Engineer: The target is the CRISPR-associated protein Csx16 from Thiomicrospira: MSTYVVTRHKGALDWLTQEGFLFDAHIAHLDISSLVAGDVVVGNLPIPMVAELTNKQVRYWHLAFDVPFELRGQELTAAQLRTLGISLKSYCVTEVLNQ

The starting design is an antibody Fv: VH: EVKLVESGGDLVKPGGSLKLSCAASGFTFSFYRLSWVRQTPDKRLEWVATINNVNDSTYYPDSVKGRFTISRDNAKNTLYLQIDSLKSEDTAIYFCARSEPNSGMDYWGQGTSVTVSS VL: DIVMTQSPATLSVTPGDRVSLSCRASQTIDDYLHWYQQKSHESPRLLIKFASERLSGIPSRFSGSGSGSDFTLSINSVEPEDVGVYYCQNGYGFSRTFGGGTKLEIK

The two are predicted to dock like this:
Amino acid sequence: MSTYVVTRHKGALDWLTQEGFLFDAHIAHLDISSLVAGDVVVGNLPIPMVAELTNKQVRYWHLAFDVPFELRGQELTAAQLRTLGISLKSYCVTEVLNQ
Amino acid sequence: EVKLVESGGDLVKPGGSLKLSCAASGFTFSFYRLSWVRQTPDKRLEWVATINNVNDSTYYPDSVKGRFTISRDNAKNTLYLQIDSLKSEDTAIYFCARSEPNSGMDYWGQGTSVTVSS
Amino acid sequence: DIVMTQSPATLSVTPGDRVSLSCRASQTIDDYLHWYQQKSHESPRLLIKFASERLSGIPSRFSGSGSGSDFTLSINSVEPEDVGVYYCQNGYGFSRTFGGGTKLEIK
């Protein structure tokens, strides 16, 4: 079992470390084909990718935070993200299919 | 309502082993970090173990590393502490506590008493 | 492990006094410092998180300050129900160590 962090937010990565979340790698591009059941992904993935993780029995934790309009486009620190309510939320996603 | 209830404290001999349990209710157990904190007779609080909710990583202070094992069973909403090679210094009240990100330990159990005596 | 040092060990006061409790970390922990109160025969209670953020239901006479490695808990007018032991705790990184505590008692 391995834990991968997939985020472009330096402040979110810092926040994870400051909060004491251990992970095996920070990666820029997630190759879902290399993941196995029991692996963990932490990040800000689009819903279709989360659905693929769910199908592979890979656990997903979403880095959840709301950015006010006046702060959009800025690189936010871990302290700023904490003030904005950054959290980890677990999601499973199932695609509804046409038969 | 959040509840944490410790059990398994006992009178044990040095060199023995003991397994403590903490039964949780009133919250989604798998979403929280869980810790064991003991209080020695001189009223000092000593953090002894934490288990992470994301990937079940475990952390211990040097003083108990190798003798203490924290674990959790999310299906049973139960936290455990295995204590091996018991020493007189392990005599304490053992609390379980939870925390979420961006917070300290906001809920604590009532504690279970461990006495290590010849 | 991060060592947390509290002073004084005991503080004897008269109701209405303003008091300050000190906590020092062995390395910088930014503002990841939490304060707890423990009354006799009770479990610890989280008072203040992140050095200065008072939890809901905590009286406004309690306040926290500091960052880096030096922190203070202040009670601006001590009341008799404040008797107990006060602990600081590191929340930075992978350890959750506590200070040795400050016992607050009424003369």
């Amino acid at each position: 079992m391995s834990t991968y962090v997939v985020t472009r937010h330096k402040g979110a990565l810092d926040w994870l470390t400051q909060e004491g979340f251990l992970f095996d790698a920070h990666i820029a591009h997630l190759d879902i084909s290399s993941l196995v059941a029991g692996d963990v992904v932490v990040g800000n993935l689009p819903i279709p990718m989360v659905a693929e993780l769910t199908n592979k029995q890979v656990r997903y934790w979403h880095l959840a935070f709301d950015v006010p309009f006046e702060l959009r486009g800025q690189e936010l620190t871990a302290a700023q993200l904490r003030t904005l309510g950054i959290s980890l939320k677990s999601y499973c996603v199932t695609e509804v299919l046409n038969q | 309502e959040v509840k944490l209830v410790e059990s398994g404290g006992d009178l044990v001999k040095p060199g023995g082993s003991l397994k403590l349990s903490c039964a949780a209710s009133g919250f989604t157990f798998s979403f929280y970090r869980l810790s064991w904190v003991r209080q020695t007779p001189d009223k000092r609080l000593e953090w002894v173990a934490t288990i992470n909710n994301v990937n079940d990583s475990t952390y211990y202070p040097d003083s108990v590393k190798g003798r203490f094992t924290i674990s959790r069973d999310n299906a049973k909403n139960t936290l455990y502490l295995q204590i091996d090679s018991l020493k007189s210094e392990d005599t304490a009240i053992y609390f379980c506590a939870r925390s979420e990100p961006n917070s300290g330990m906001d809920y604590w159990g009532q504690g279970t008493s461990v006495t290590v005596s010849s | 492990d991060i060592v947390m040092t509290q002073s004084p060990a005991t503080l004897s006061v008269t109701p209405g006094d303003r008091v300050s409790l000190s906590c020092r970390a062995s390395q910088t922990i930014d503002d990841y410092l939490h304060w707890y109160q423990q009354k006799s025969h009770e479990s610890p209670r989280l008072l203040i998180k992140f050095a200065s953020e008072r939890l809901s239901g905590i009286p406004s006479r309690f306040s926290g300050s500091g960052s880096g490695s030096d922190f203070t808990l202040s009670i601006n007018s001590v009341e008799p129900e404040d008797v107990g032991v006060y602990y600081c705790q590191n929340g930075y990184g992978f350890s959750r160590t506590f200070g040795g505590g400050t016992k607050l008692e009424i003369k």

How does it sit?

Analyst: All structures and binding outcomes here are computed, not measured. Numbering is sequential along each chain; binder residues are marked heavy or light, and the rest are the target's.

Heavy Pro101 and Asn102 lie against Trp15, while heavy CDR2 covers Phe21, Leu22 and Trp61. The light chain meets helical Gln18, Glu19 and Arg82.

Engineer: The first trial puts leucine in place of light Phe50, which rests on Arg82. Is predicted binding tighter or looser?

Analyst: Tighter, so the mutation stays. Leucine makes no lasting contact, but light Tyr32 trades its hydrogen bond to Gln18 for bonds to Glu19 and Arg82. Removing the ring may let that tyrosine settle better.

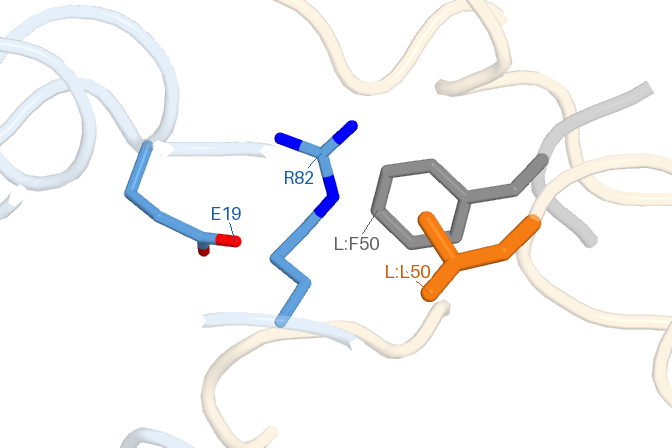
Leucine in place of light Phe50, near Glu19 and Arg82, with the old side chain gray, the new orange and the target's residues blue. The close-ups each come from a single predicted structure, whose polar contacts are dashed; the text goes by what most predictions agree on, which may be fewer bonds.

Engineer: Take aspartate in place of heavy Ser30, which grazes Trp61, and leucine in place of heavy Phe31, which touches Ser90. Would binding remain the same?

Analyst: Yes, it is predicted to, roughly, so neither is kept. Aspartate forms a salt bridge with Arg59 and leucine meets Trp61, but heavy Val54 loses a backbone hydrogen bond to Arg59, perhaps offsetting them.

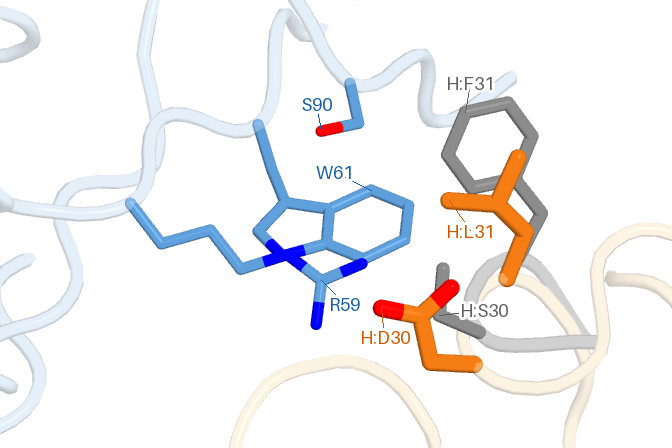
Aspartate and leucine in place of heavy Ser30 and Phe31, near Arg59, Trp61 and Ser90.

Engineer: Heavy Tyr59 hydrogen-bonds to Gly20's backbone, light Asp30 brushes Gln18, and light Phe94 covers Gly20 and Leu22. Would leucine, glutamate and glutamine in their respective places improve on the best design so far?

Analyst: Yes, a predicted improvement, and all three carry forward. Leucine and glutamine touch Leu22, while glutamate bonds to Gln18 and pairs with Arg82. Its longer reach may help, though no mutation is isolated.

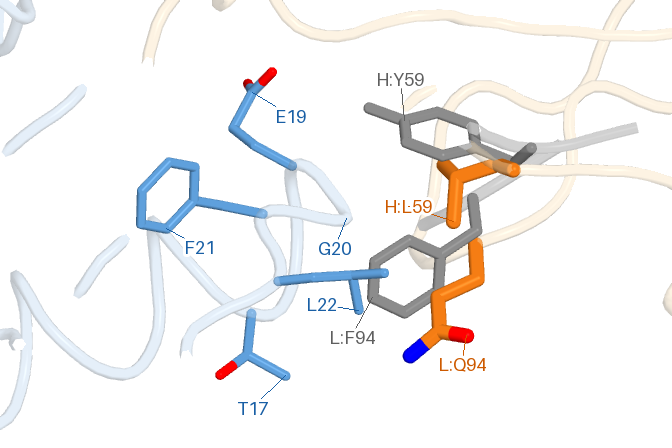
Leucine in place of heavy Tyr59 and glutamine in place of light Phe94, near Gly20 and Leu22.

Engineer: With methionine in place of light Leu50, which has no stable contact, is binding tighter or looser?

Analyst: Neither; predicted binding is similar, and leucine stays. Methionine reaches Arg82, apparently to little benefit.

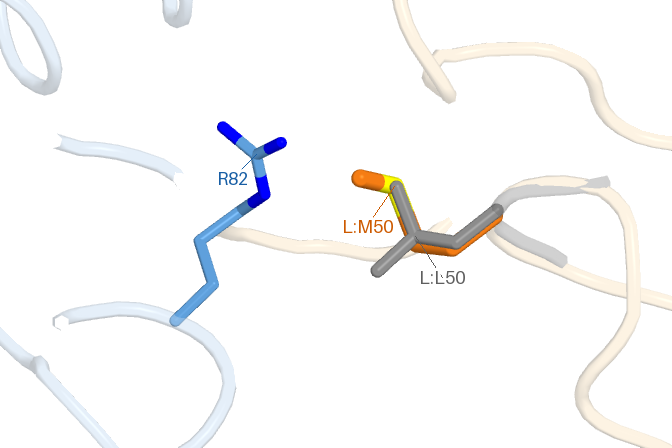
Methionine in place of light Leu50, near Arg82.

Engineer: Light Gly93 shares a backbone hydrogen bond with Gln18. If serine in its place were the only difference, would binding hold steady?

Analyst: No, it is predicted to fall sharply, so glycine stays. The variant has no reliable modelled position on the target, leaving no contacts to explain why.

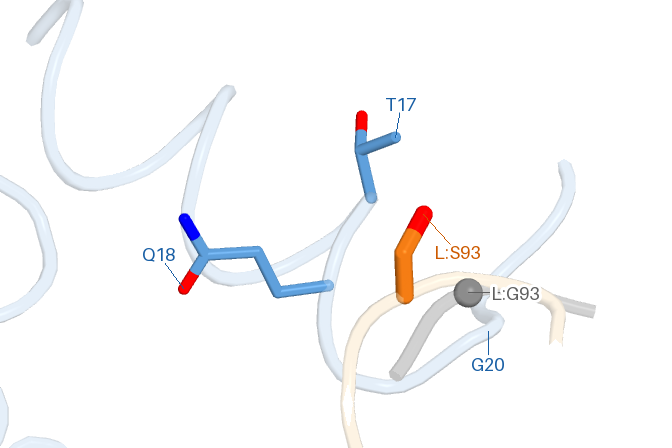
Serine in place of light Gly93, near Thr17, Gln18 and Gly20.

Engineer: Would proline in place of that glycine be an improvement, together with leucine in place of heavy Ser57, which touches Leu22?

Analyst: No, a large predicted setback, and both are dropped. The binder's placement is again uncertain. Proline restricts the backbone and lacks an amide hydrogen, which could disturb the loop, but the leucine may also contribute.

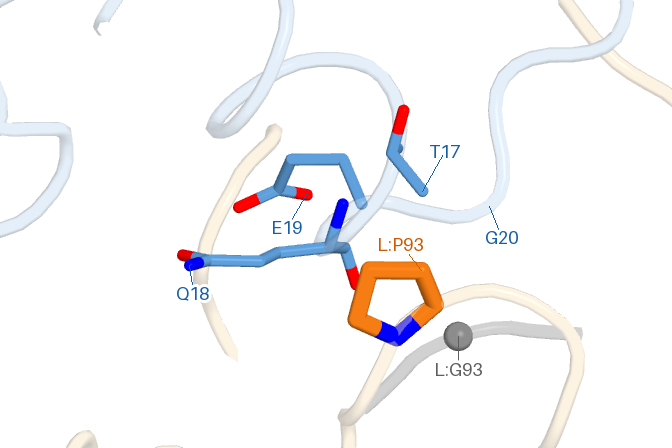
Proline in place of light Gly93, laid onto the earlier design's pose near Gln18 and Gly20.

Engineer: Now aspartate in place of heavy Ser30, still grazing Trp61, comes with phenylalanine in place of heavy Asn52, which touches Phe21. Tighter or looser?

Analyst: Tighter in the prediction, and both are kept. Aspartate pairs with Arg59, and the ring covers Gly20 and Phe21. An aromatic face plausibly suits this nonpolar stretch of loop, but the credit cannot be divided.

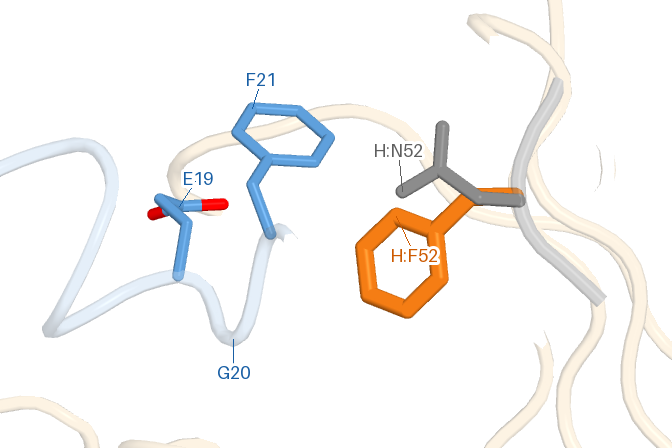
Phenylalanine in place of heavy Asn52, near Glu19, Gly20 and Phe21.

Engineer: Heavy Val54 touches Phe21 and Trp61. Light Tyr32 hydrogen-bonds to Trp15 and Glu19 and lies against Gln18 and Arg82. With isoleucine and valine in their respective places, would binding remain the same?

Analyst: Yes, about the same as computed, so neither is adopted. Isoleucine additionally reaches Leu88, while valine retains only Arg82. A gain and a loss may cancel.

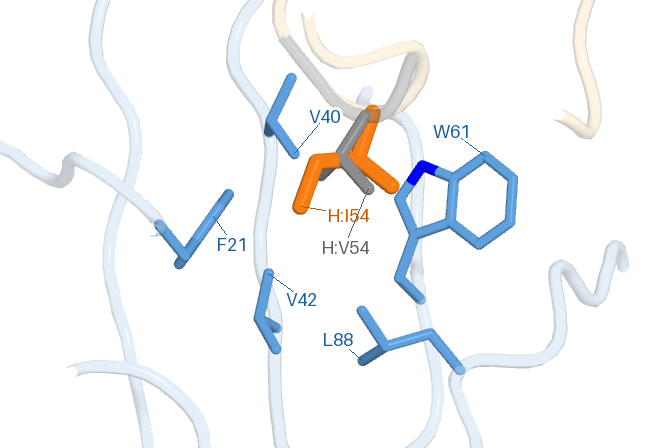
Isoleucine in place of heavy Val54, near Phe21, Trp61 and Leu88.

Engineer: Heavy Asn55 hydrogen-bonds to Thr3 and Leu22's backbone, and heavy Pro101 rests on Trp15. Would tryptophan and tyrosine in their respective places improve things?

Analyst: No, a predicted setback, and both are discarded. Tryptophan spreads across Val40, Val42, Trp61 and Leu88, and tyrosine reaches Glu19 and Phe21. However, the Thr3 hydrogen bond and Arg59 salt bridge disappear. The added packing may not repay those losses, or the loss of proline's rigidity.

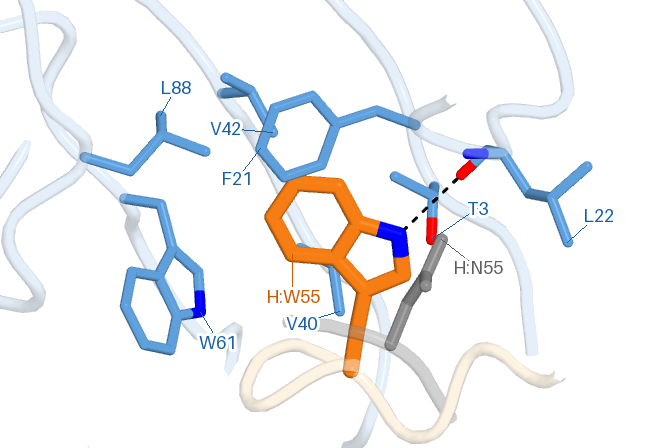
Tryptophan in place of heavy Asn55, near Thr3, Val40, Val42 and Trp61.

Engineer: Take tryptophan in place of heavy Phe52, on Gly20 and Phe21, and aspartate in place of light Leu50, which now touches Arg82. Tighter or looser?

Analyst: Neither, by prediction, so the best design so far stands. Tryptophan bonds to Gly20's backbone and aspartate pairs with Arg82, but the Arg59 salt bridge is lost, possibly an even trade.

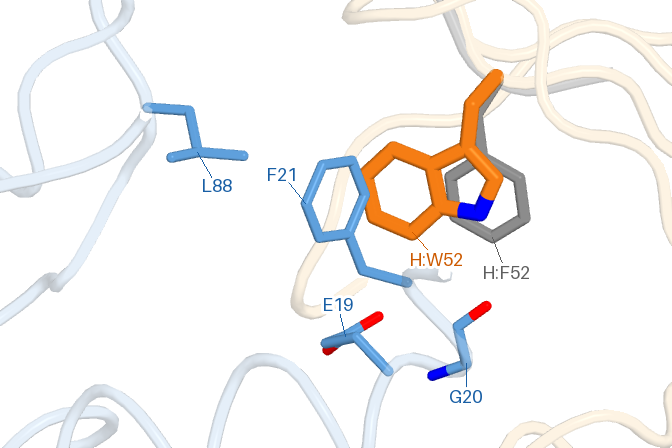
Tryptophan in place of heavy Phe52, near Glu19, Gly20 and Phe21.

Engineer: This trial has serine in place of heavy Pro101, on Trp15; aspartate in place of light Glu30, paired with Arg82; and threonine in place of light Tyr32, bonded to Trp15 and Glu19. Would binding be unchanged?

Analyst: No, it is expected to decrease, and none is kept. Serine and aspartate preserve their predecessors' contacts, but threonine only skims Arg82. Losing the tyrosine's bonds is a plausible cause, though not an isolated one.

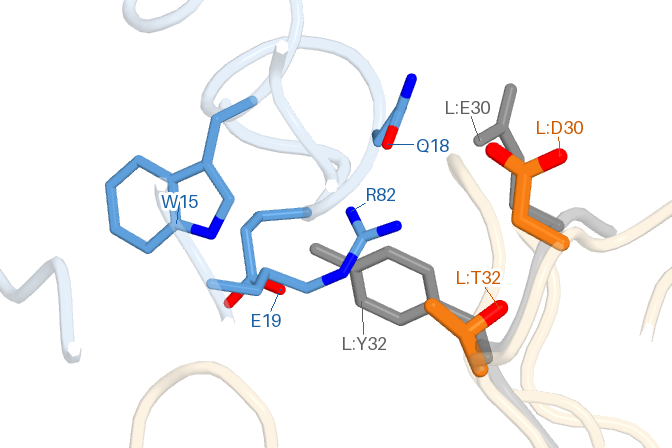
Aspartate and threonine in place of light Glu30 and Tyr32, near Trp15, Glu19 and Arg82.

Engineer: Consider asparagine in place of that same light Tyr32, lysine in place of light Gly93, bonded to Gln18, and valine in place of light Arg96, bonded to Glu19's backbone. An improvement?

Analyst: No, a large predicted setback, so all are dropped. Lysine keeps the backbone bond, but asparagine hardly reaches Gln18 and Arg82, and valine has no consistent contact. Weakening the hold on Glu19 from two positions probably matters.

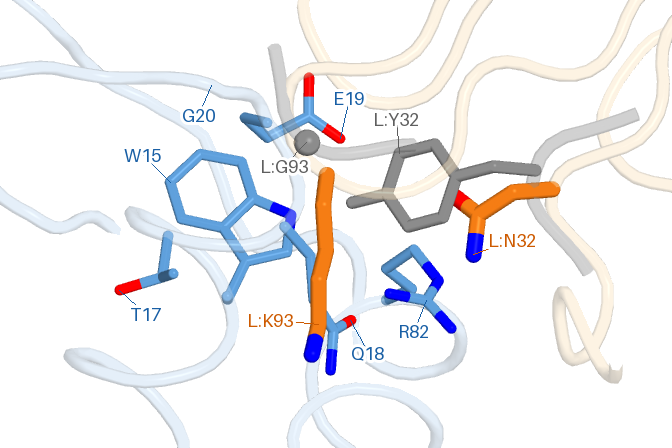
Asparagine and lysine in place of light Tyr32 and Gly93, near Trp15, Gln18 and Glu19.

Engineer: Heavy Asn102 hydrogen-bonds to Trp15, Glu19 and Ile86's backbone. With serine in its place, and glutamate in place of light Tyr32, which shares the first two partners, is binding tighter or looser?

Analyst: Looser, as modelled, and neither stays. Serine loses the Ile86 bond. Glutamate pairs with Arg82 but gives up the tyrosine's bonds and sits near Glu19, where like charges may repel.

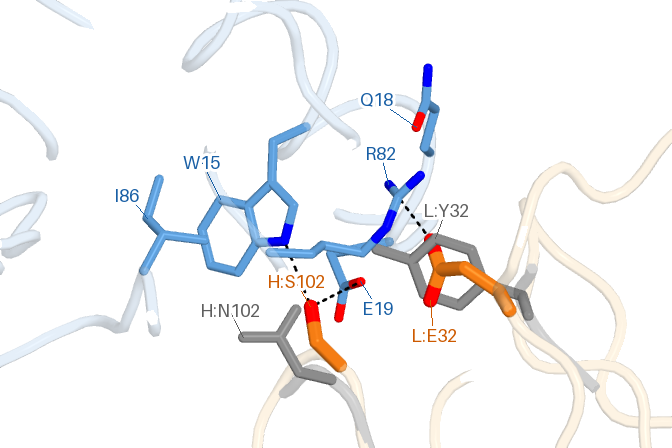
Serine in place of heavy Asn102 and glutamate in place of light Tyr32, near Glu19, Arg82 and Ile86.

Engineer: Heavy Phe31 now only brushes Arg59 and Trp61. With glutamate in its place, would binding remain the same?

Analyst: Yes, predicted binding is similar, so phenylalanine stays. Glutamate finds no steady partner and heavy Asp30 loses its salt bridge, suggesting this edge contributes little.

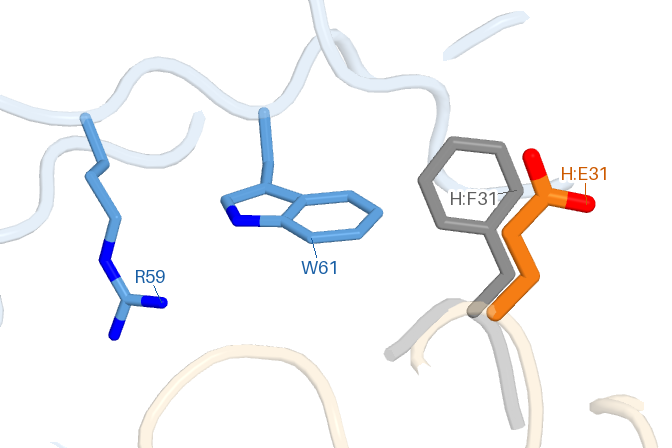
Glutamate in place of heavy Phe31, near Arg59 and Trp61.

Engineer: Would leucine in place of heavy Phe52, on Gly20 and Phe21, with tyrosine in place of light Leu50, on Arg82, be an improvement?

Analyst: No, a large predicted setback, and both are discarded. Leucine trades Gly20 for Leu22. Tyrosine bonds to Glu19, which loses its salt bridge with heavy Arg33 and its bond to heavy Asn102's backbone. Either mutation could be disrupting that network.

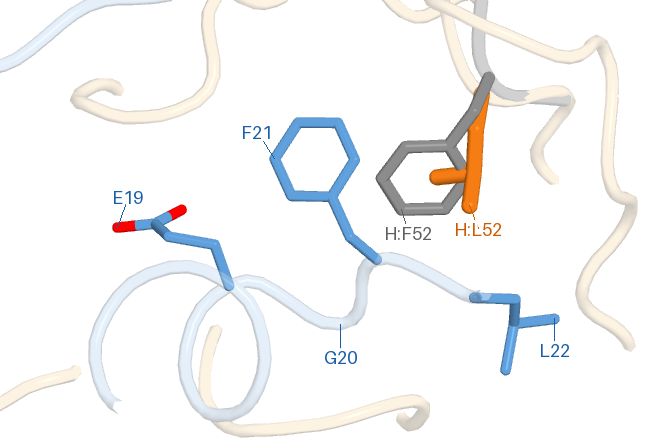
Leucine in place of heavy Phe52, near Gly20, Phe21 and Leu22.

Engineer: With leucine in place of light Gly93, backbone-bonded to Gln18, is binding tighter or looser?

Analyst: Neither; it is predicted to bind about as well, and glycine stays. Leucine keeps that bond, adds one to Gly20's backbone and touches Thr17. Simple crowding therefore seems unlikely to explain serine's result.

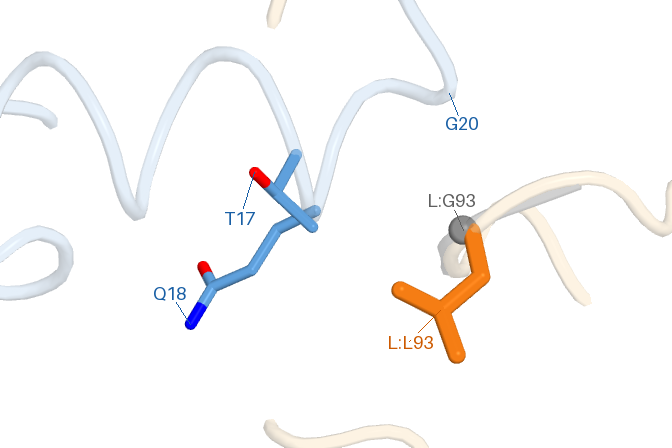
Leucine in place of light Gly93, near Thr17, Gln18 and Gly20.

Engineer: Which design is best overall?

Analyst: The one with heavy Asp30, Phe52 and Leu59 and light Glu30, Leu50 and Gln94. Its interface is confidently modelled, and it is predicted to bind far better than the start: VH: EVKLVESGGDLVKPGGSLKLSCAASGFTFDFYRLSWVRQTPDKRLEWVATIFNVNDSTLYPDSVKGRFTISRDNAKNTLYLQIDSLKSEDTAIYFCARSEPNSGMDYWGQGTSVTVSS VL: DIVMTQSPATLSVTPGDRVSLSCRASQTIEDYLHWYQQKSHESPRLLIKLASERLSGIPSRFSGSGSGSDFTLSINSVEPEDVGVYYCQNGYGQSRTFGGGTKLEIK

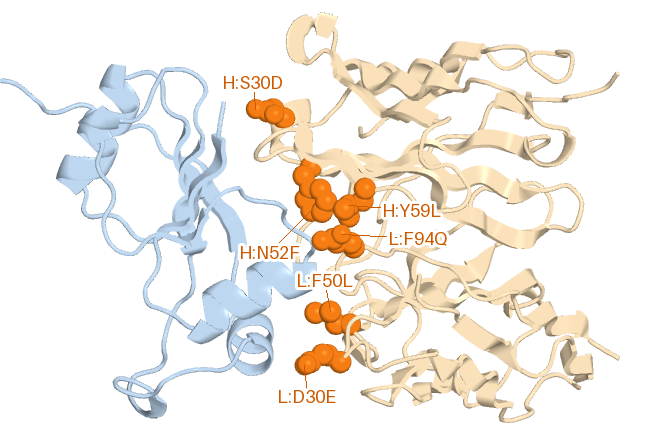
The final complex, with the target pale blue, the binder pale orange and the mutated side chains as orange spheres.

Engineer: What does this target want from a binder?

Analyst: The predictions favor a polar network around Trp15 and Glu19, supplied by heavy Arg33 and Asn102 and light Tyr32 and Arg96. Beside Arg82, they favor acids at light 30 and 31, and leucine or methionine over a ring at light 50. Around Phe21, they favor an aromatic at heavy 52, a branched nonpolar side chain at heavy 54 and hydrogen-bonding asparagine at heavy 55.

They argue against serine at light 93. Less certainly, since the mutations came in groups, they discourage proline there, replacing light Tyr32 or Arg96, and large rings at heavy 55 and 101. Extra contacts alone do not ensure better predicted binding.